User: This site poses a mixed problem. Greasy patches of leucine, valine, proline and alanine sit among lysines and arginines, so a binder must cover the oily parts without leaving the charged ones unanswered. What suits it? The target is a DNA-binding MarR family transcriptional regulator from Nocardioidaceae, and the binder is a 93-residue minibinder.
Target sequence: MEVAETAVTDLAVLLARAQRRIERALAEAYAEFDLTAEQWRILSVLLDDPGQTMTRLADGAALPAGTLTRHVDRLVERGLVLRKIHAEDKRRAVVALSPVGASAAREIRAQQQNEAVARVARDLRTVLEKLP
Starting binder: NEESKEEKKLRKQRLKFLKQFYEMAKNFLKKLKSGEPVSETESDNVDADFEYFLKFLKLYFSDDDLPATEEEEELIKQIKELYEEILEIRAKQ

A model of the two together, with the target as the first chain:
């Protein structure tokens, strides 16, 4: 059948396809709150670890810095996120959820508790742990 | 010292968020006083809200932050008093 070289080359496509399927399965919960998948990733990270710098948040949410900045600006305007800026050093800016944002994130997470999705998540984590 | 655009936005949002914490605590206390049973989920949510409120204070009202206004200080006090009363009622149930 296919050589190992071809299988490695196709991995990125397989992961992209898996991501689309997983996001489709999870999207109903956060779409009800008018959130995109990327915005939900931001809220989810902040729910677990509030008070992060923009740099750490970009890394934790797996988003480019420019993309993160645009989303955070919109989330601040929506009242879901609070950004604190230090006058002397903007690199020290930190981000956290608002009370409404935290409540929404907890509700979304509760709705995403799904046995079939949880099973897939466990299997995927096992596979990803084997990658170099 | 002139406040930056971001500092003015922060002041507005801090007050808005304190009002949200206050209303959430006030509404839950009202429910407790009505005698209506409280589920485990509702109790867990209230505990999570209070823990987040305390984290919010550490993140946005530290010594290095814009000083709290009199209105903000009063709301913080009232929120703490509401949660103290909630805890007292729950301890007797």
């Amino acid at each position: 059948m296919e050589v190992a070289e071809t299988a490695v080359t196709d991995l990125a496509v397989l992961l992209a396809r898996a991501q689309r399927r997983i996001e489709r399965a999870l999207a109903e919960a956060y779409a009800e709150f008018d959130l995109t998948a990327e915005q939900w990733r931001i809220l989810s990270v902040l729910l677990d670890d509030p008070g992060q710098t923009m740099t750490r948040l970009a890394d934790g949410a797996a988003l480019p810095a420019g993309t993160l900045t645009r989303h955070v600006d919109r989330l601040v305007e929506r009242g879901l996120v609070l950004r604190k800026i230090h006058a002397e050093d903007k690199r020290r800016a930190v981000v956290a959820l608002s009370p409404v944002g935290a409540s929404a994130a907890r509700e979304i997470r509760a709705q995403q508790q799904n046995e079939a999705v949880a099973r897939v998540a466990r299997d995927l984590r096992t596979v990803l742990e084997k990658l170099p | 010292n002139e406040e930056s655009k971001e500092e003015k936005k922060l002041r507005k949002q801090r007050l808005k968020f304190l009002k949200q914490f206050y209303e959430m605590a006030k509404n839950f206390l009202k429910k407790l006083k009505s005698g209506e049973p409280v589920s485990e989920t509702e109790s867990d949510n209230v505990d999570a809200d209070f823990e987040y409120f305390l984290k919010f204070l550490k993140l946005y009202f530290s010594d290095d932050d814009l000083p709290a206004t009199e209105e903000e200080e009063e709301l913080i006090k009232q929120i703490k008093e509401l949660y103290e009363e909630i805890l007292e009622i729950r301890a007797k149930q």

Advisor: Both the structures and the binding outcomes discussed here are computed; none has been measured. In the starting model, two binder helices do most of the work. Helix 1 lays Phe17, Gln20 and Phe21 along the target's Leu82 and Pro99. Helix 2 brings Asp49 to the target's Arg106, Tyr52 to Pro50 and Leu97, and Leu59 and Tyr60 to the strands around Lys84.

User: Trial 1 is L59I. Binder Leu59, late in helix 2, rests on the target's Pro50 and Gly51, and its backbone hydrogen-bonds to Lys84. What is the expected affinity change?

Advisor: An increase, by prediction, so Ile59 joins the baseline. The new side chain keeps every one of those contacts, so they don't explain the gain; a slightly better fit of the branched side chain is only a guess.

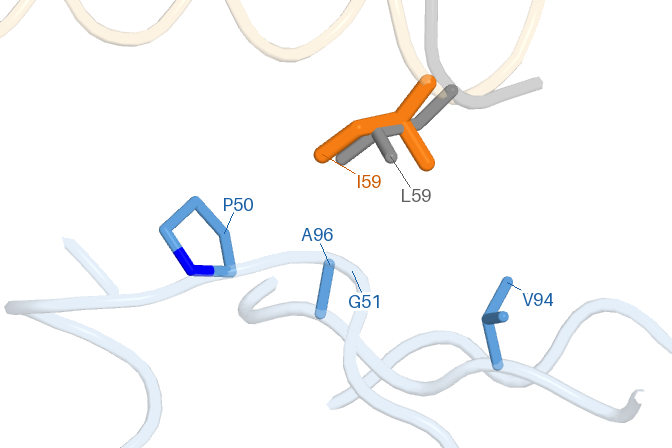
Close-up of L59I, with the old side chain gray, the new one orange, and the target's Pro50, Gly51, Val94 and Ala96 blue. Throughout, dashed lines are the polar contacts of just the one model drawn; the text follows the consensus of the predictions, so the two can differ.

User: Trial 2 is D49K + Y60R + S62A. Asp49 forms a salt bridge with the target's Arg106. Tyr60 lies on Leu82, Lys84 and Ala96, and its side chain hydrogen-bonds to Leu82's backbone. Ser62, in the loop after helix 2, is only marginally near Lys84. How is binding expected to compare with the baseline?

Advisor: It is likely impaired, and severely, so the baseline stands. The model places none of the new side chains reliably. The probable trouble is charge, since a lysine and an arginine now face a target surface that is already positive, but the three edits can't be separated.

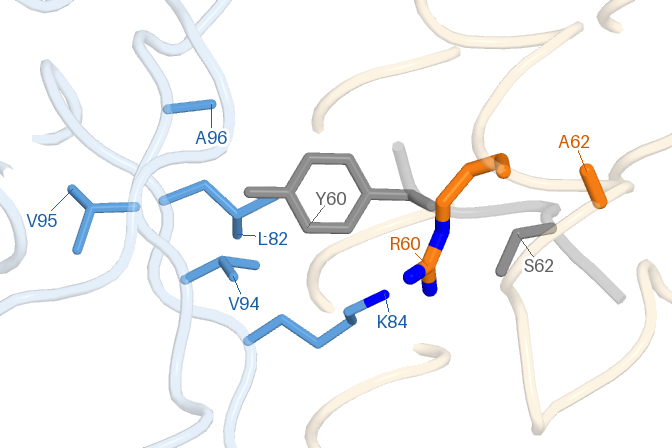
Y60R and S62A laid onto the earlier design's pose, near the target's Leu82, Lys84, Val94, Val95 and Ala96.

User: Trial 3 is Q20M + D49E + Y52N. Gln20, in helix 1, touches the target's Pro99 and Val100, and Asp49 pairs with Arg106. Tyr52, mid-helix 2, covers Pro50, Leu97 and Ala102, and its side chain hydrogen-bonds to Leu97's backbone. Would you expect this to loosen the binder's hold?

Advisor: Yes, the prediction is a looser hold, and the baseline is unchanged. Again there is no dependable placement to read. Asparagine is far smaller than tyrosine and has no ring, which may leave the greasy patch poorly covered, though any of the three edits could be at fault.

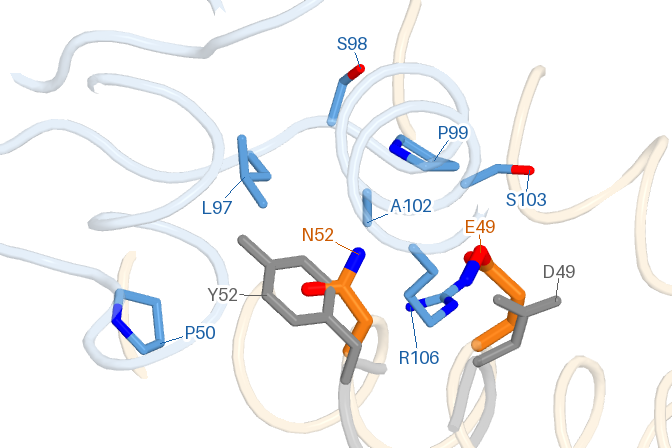
Close-up of Y52N and D49E near the target's Pro50, Leu97, Ser98, Pro99, Ala102, Ser103 and Arg106.

User: Trial 4 is L10F + Y52W + I59E. Leu10, in helix 1, touches the target's Lys84; Tyr52 and Ile59 hold the contacts already described. What is the expected binding outcome?

Advisor: Probably diminished binding, so none of the three is kept. Phe10 spreads over Leu82, Arg83 and Lys84, and Trp52 still covers Pro50, Leu97 and Ala102 but loses the hydrogen bond. Glu59 leaves Pro50 for Val94 and gives up the backbone bond to Lys84, while binder Asp65 loses its salt bridge to that lysine. A charged glutamate against greasy Val94 is a plausible cost, but not an isolated one.

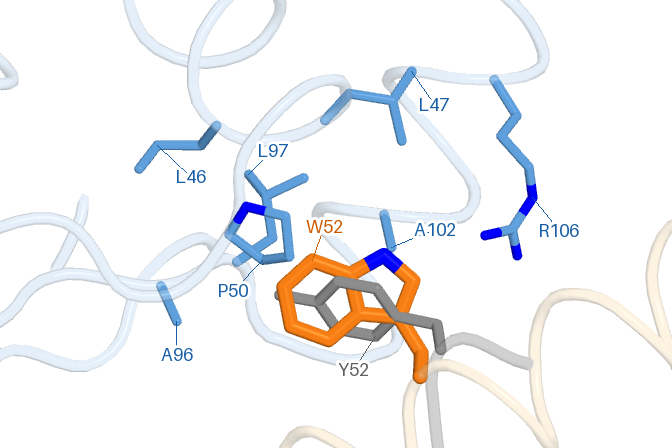
Close-up of Y52W near the target's Leu46, Leu47, Pro50, Ala96, Leu97, Ala102 and Arg106.

User: Trial 5 is Y60F. Tyr60 lies on the target's Leu82, Lys84 and Ala96 and hydrogen-bonds to Leu82's backbone. How would binding shift?

Advisor: It would probably strengthen, and Phe60 enters the baseline. The ring keeps all three neighbors and gives up the hydrogen bond. Perhaps a purely greasy ring suits this spot better because it has no polar group to strip of water.

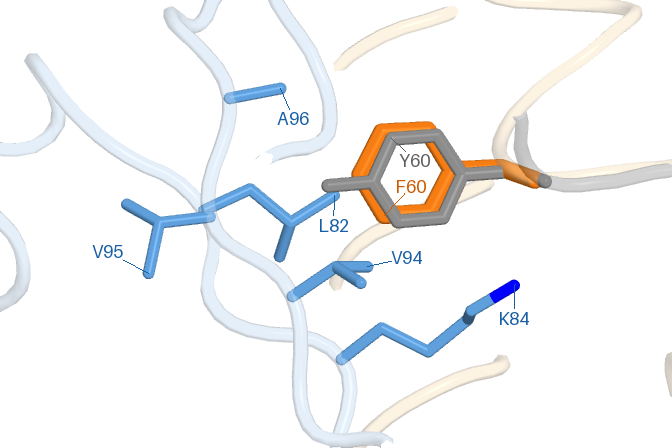
Close-up of Y60F near the target's Leu82, Lys84, Val94, Val95 and Ala96.

User: Trial 6 is Q20Y, where Gln20 touches the target's Pro99 and Val100. True or false: this changes binding very little?

Advisor: False; predicted binding deteriorates, and by a wide margin. The baseline keeps Gln20. Tyr20 still meets Pro99 but loses Val100, and neighboring Met24 on the binder loses Pro99 too. The larger side chain may simply crowd this stretch of helix 1.

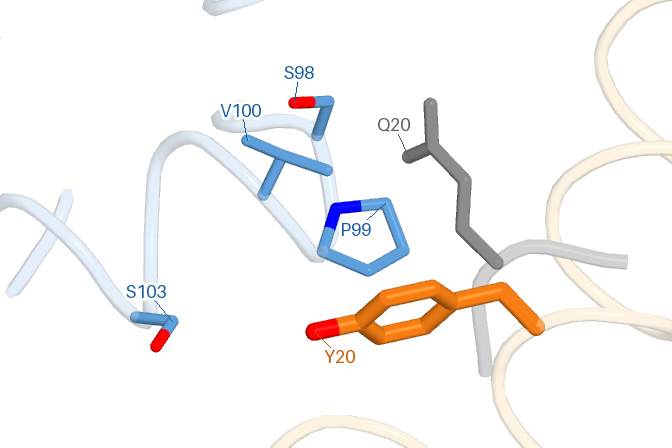
Close-up of Q20Y near the target's Ser98, Pro99, Val100 and Ser103.

User: Trial 7 is E6W + Q20Y + Y52V. Glu6, near the start of helix 1, is only loosely near the target's Ile85. Gln20 touches Pro99 and Val100, and Tyr52 covers Pro50, Leu97 and Ala102 with its hydrogen bond to Leu97's backbone. What affinity change is expected?

Advisor: A large decrease, according to the model, and the baseline holds. Trp6 gains Ile85 and Tyr20 keeps only Pro99, while Val52 merely grazes Pro99, Ala102 and Arg106. Q20Y is predicted to be very harmful by itself, so it may account for much of this; valine's small size could add to the loss.

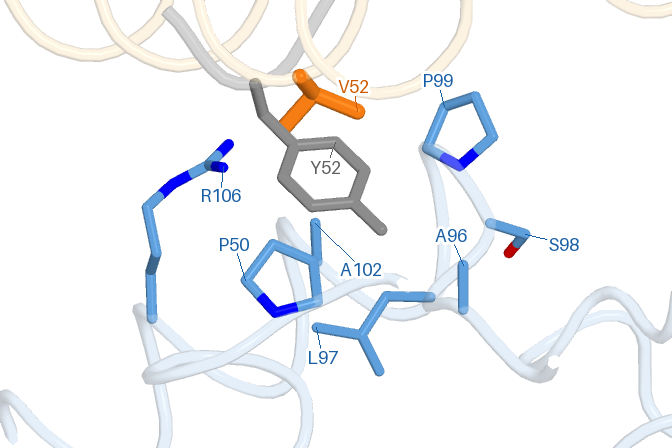
Close-up of Y52V near the target's Pro50, Ala96, Leu97, Ser98, Pro99, Ala102 and Arg106.

User: Trial 8 is F17H. Phe17, in helix 1, rests on the target's Leu82, Ser98 and Pro99. How should it compare with the baseline?

Advisor: Likely comparable, so the baseline keeps Phe17. His17 touches the same three residues, although binder Gln13 slips off Leu82. Histidine is more polar but still a flat aromatic ring, which may be why it can stand in.

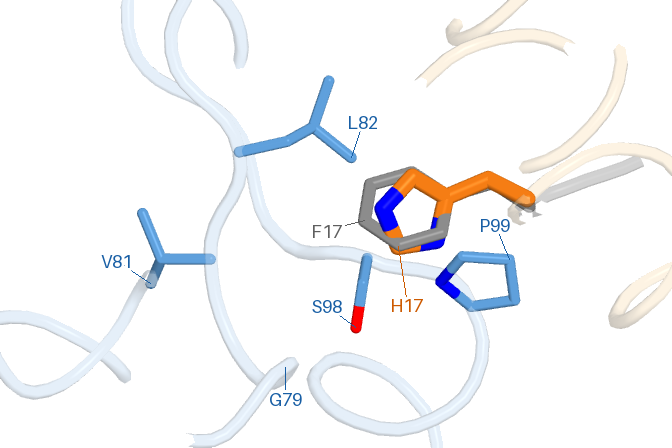
Close-up of F17H near the target's Gly79, Val81, Leu82, Ser98 and Pro99.

User: Trial 9 is I59F. Ile59 rests on the target's Pro50 and Gly51, with its backbone bonded to Lys84. Does this loosen the hold?

Advisor: Yes, it is predicted to loosen, and Ile59 stays. Phe59 keeps all those contacts and Leu10 gains Leu82, but Tyr52 loses Ala102. The bulkier ring may disturb its surroundings.

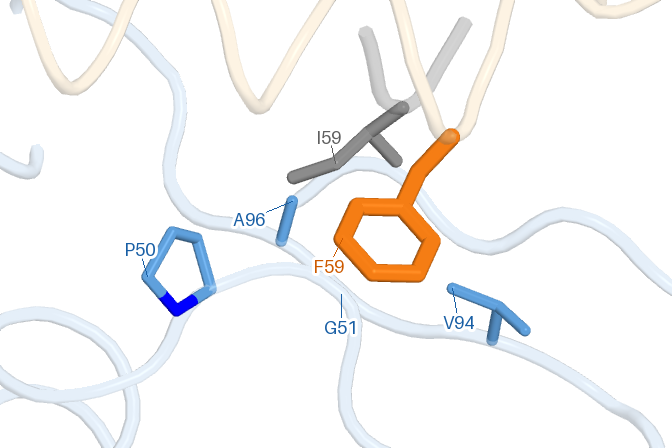
Close-up of I59F near the target's Pro50, Gly51, Val94 and Ala96.

User: Trial 10 is F21Y + I59P + F60I. Phe21, in helix 1, sits on the target's Pro99; Ile59 holds Pro50, Gly51 and the backbone bond to Lys84; Phe60 covers Leu82, Lys84 and Ala96. What outcome is expected?

Advisor: Probably diminished binding, with the baseline unchanged. Tyr21 keeps Pro99, and Pro59 keeps Gly51 and the backbone bond but loses Pro50. Ile60 is left with Leu82 alone, and Asp65 loses its salt bridge to Lys84. Isoleucine has no flat ring to spread over the surface, which may contribute, but the edits are not separated.

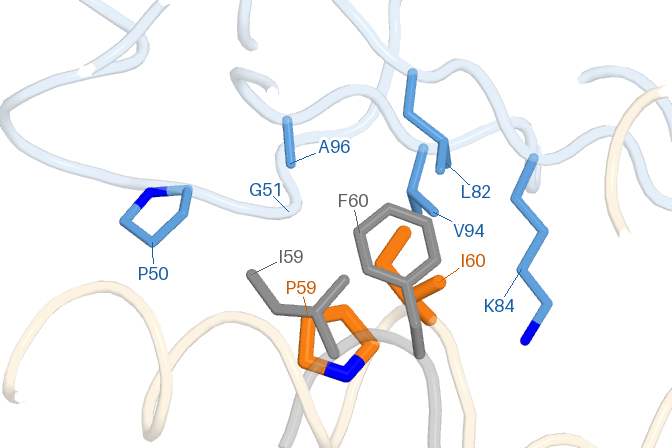
Close-up of I59P and F60I near the target's Pro50, Gly51, Leu82, Lys84, Val94 and Ala96.

User: Trial 11 is F60D, which replaces the ring on the target's Leu82, Lys84 and Ala96 with an acid. How would binding shift?

Advisor: It would likely weaken, and greatly, so Phe60 remains. The model gives no reliable position for Asp60. Lys84 offers an opposite charge, but that apparently doesn't repay putting a charged group where a greasy one covered Leu82 and Ala96.

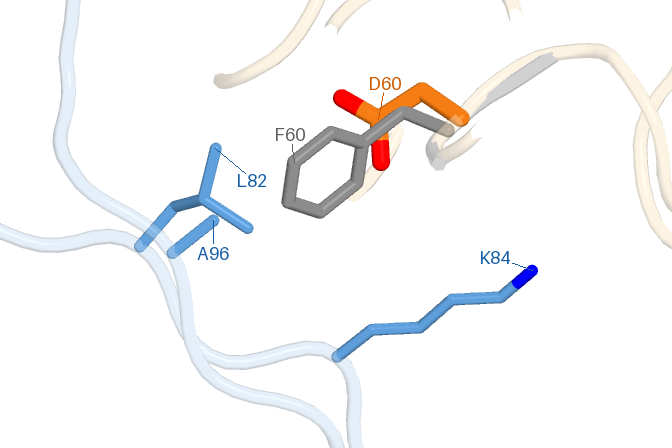
Close-up of F60D near the target's Leu82, Lys84 and Ala96.

User: Trial 12 is F21L + F60L. Phe21 sits on the target's Pro99, and Phe60 on Leu82, Lys84 and Ala96. True or false: binding changes very little?

Advisor: False; binding is predicted to deteriorate, and the baseline keeps both phenylalanines. Leu21 still meets Pro99, Leu60 loses Ala96, and Met24 loses Pro99. Leucine is greasy but smaller and not aromatic, so it probably covers less. Which edit costs more is unknown.

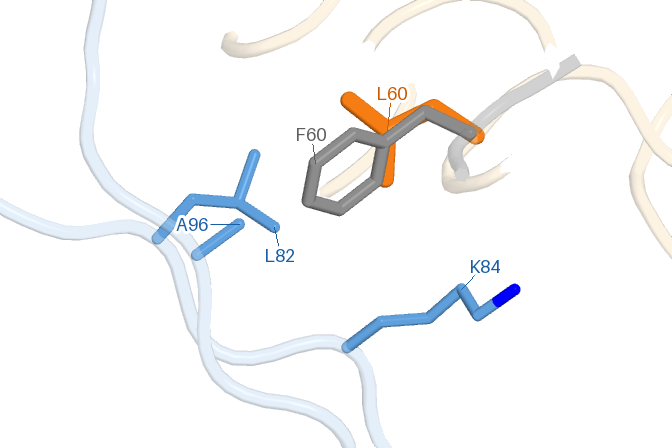
Close-up of F60L near the target's Leu82, Lys84 and Ala96.

User: Trial 13 is F17H + A48G. Phe17 rests on the target's Leu82, Ser98 and Pro99, and Ala48, in helix 2, touches Arg106. What affinity change is expected?

Advisor: An increase, the model suggests, and both edits enter the baseline. His17 keeps Leu82 and Pro99, Gly48's backbone now hydrogen-bonds to Arg106, and Gln13's side chain bonds to Arg83's backbone. Since F17H alone makes little difference, the gain seems to need A48G, perhaps because glycine's lack of a side chain lets the backbone come close. A48G has no trial of its own.

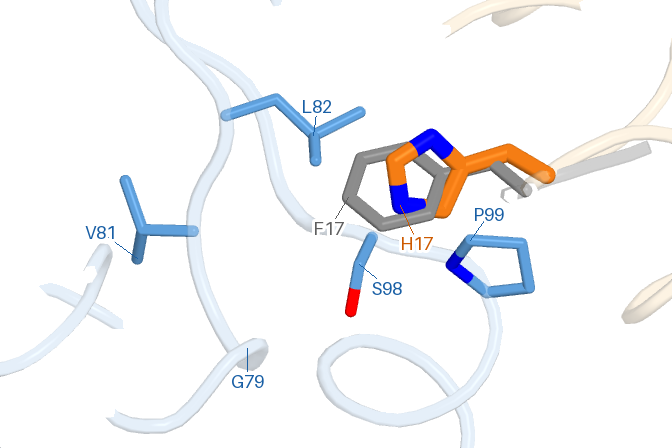
Close-up of F17H, made alongside A48G, near the target's Gly79, Val81, Leu82, Ser98 and Pro99.

User: Trial 14 is L10F, where Leu10 now only skims the target's Lys84. How should it compare?

Advisor: Likely comparable to the baseline, which keeps Leu10. Phe10 reaches Leu82, Arg83 and Lys84, but Gln13 loses its bond to Arg83's backbone and Ile59 its backbone bond to Lys84. The added greasy contact may be offset by those lost hydrogen bonds.

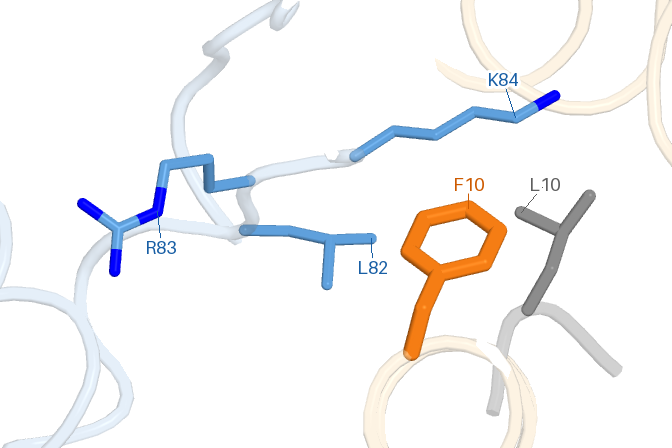
Close-up of L10F near the target's Leu82, Arg83 and Lys84.

User: Trial 15 is F50A + Y52L. Phe50, in helix 2, has no lasting contact with the target; Tyr52 holds Pro50, Leu97, Ala102 and the bond to Leu97's backbone. Does the hold loosen?

Advisor: Yes, it is predicted to loosen badly, and the baseline stands. Leu52 keeps only Pro50, Gly48 loses its bond to Arg106, and Lys55 and Ile59 both leave Pro50. Leucine has neither tyrosine's ring nor its polar group, a likely part of the loss, but F50A may matter as well.

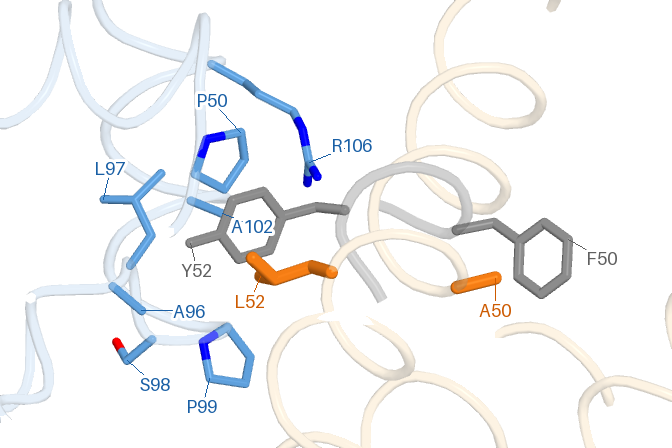
Close-up of Y52L and F50A near the target's Pro50, Ala96, Leu97, Ser98, Pro99, Ala102 and Arg106.

User: Trial 16 is Q13M + Y52L. Gln13, in helix 1, hydrogen-bonds to the backbone of the target's Arg83, and Tyr52 has the contacts just listed. What outcome is expected?

Advisor: Probably diminished binding, so neither edit is kept. Met13 touches Leu82 and Leu52 only Leu97. Ile59 shifts from Pro50 and Gly51 to Lys84 and Val94, and Gly48 again loses Arg106. Both edits trade a side-chain hydrogen bond for greasy contact, which seems a poor exchange here.

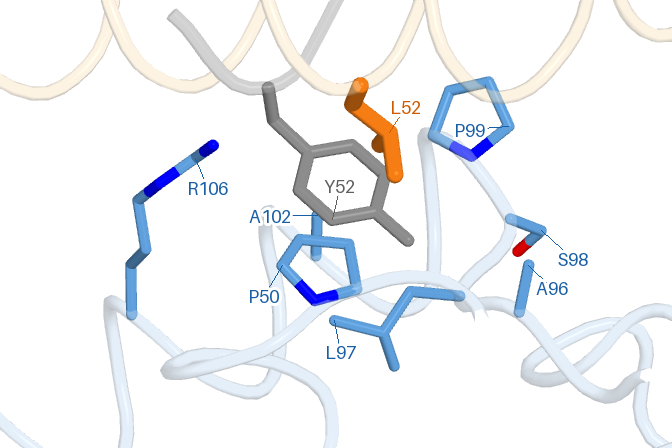
Close-up of Y52L near the target's Pro50, Ala96, Leu97, Ser98, Pro99, Ala102 and Arg106.

User: Trial 17 is K12R + D49Q + L66V. Lys12, in helix 1, and Leu66, in the loop, have no lasting target contact, while Asp49 forms its salt bridge with Arg106. How would binding shift?

Advisor: It would probably strengthen, and all three edits are carried forward. Gln49's side chain hydrogen-bonds to both Arg106 and Pro99's backbone, and Asn45 gains a bond to Ser103's backbone. A neutral amide may serve both partners with less charge to strip of water, though K12R and L66V could also contribute.

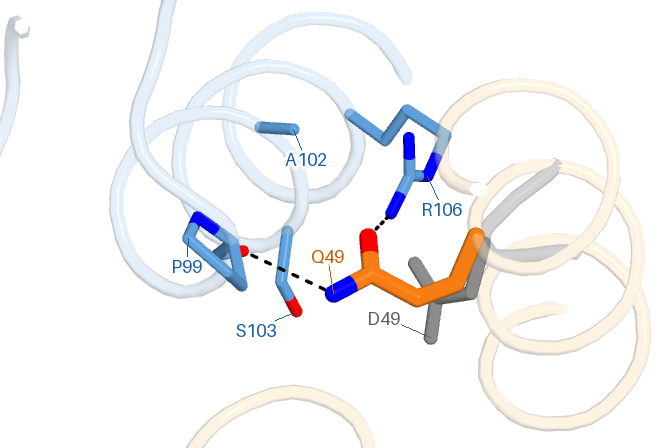
Close-up of D49Q near the target's Pro99, Ala102, Ser103 and Arg106.

User: Which design is best overall?

Advisor: The one from trial 17, predicted to bind far better than the start. It carries K12R, F17H, A48G, D49Q, L59I, Y60F and L66V.
Final binder: NEESKEEKKLRRQRLKHLKQFYEMAKNFLKKLKSGEPVSETESDNVDGQFEYFLKFLKIFFSDDDVPATEEEEELIKQIKELYEEILEIRAKQ

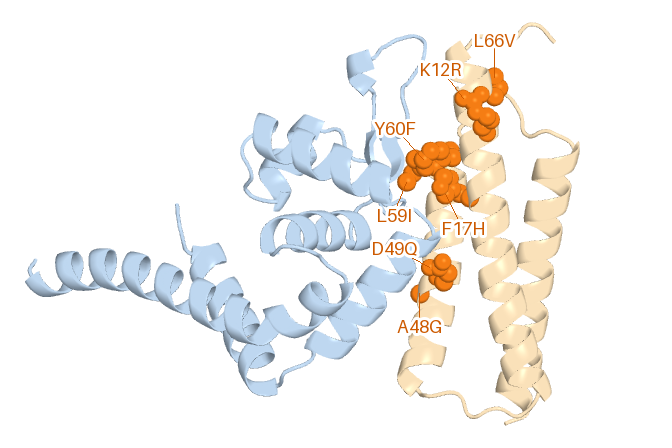
The whole final complex, target pale blue and binder pale orange, with the side chains that differ from the start as orange spheres.

User: So what does this target want from a binder?

Advisor: The predictions favor a greasy aromatic ring at 60, over the target's Leu82 and Lys84: phenylalanine beats tyrosine, and aspartate is very costly. At 59, against Pro50 and Gly51, they favor isoleucine over leucine or phenylalanine. Keep Tyr52, which pairs a ring with a hydrogen bond to Leu97's backbone; every trial replacing it fares worse, though always alongside other edits. Keep Gln20 beside Pro99, since tyrosine there is strongly disfavored.

At 17, phenylalanine and histidine look interchangeable on their own. Around Arg106, glycine at 48 and glutamine at 49 appear in the improved designs, but neither is tested alone. Acids still have a place at the edge, where Asp64 and Asp65 pair with Arg92 and Lys84. What to avoid is a charge in the greasy center, added positive charge facing the target's basic residues, and extra bulk where the fit is already close.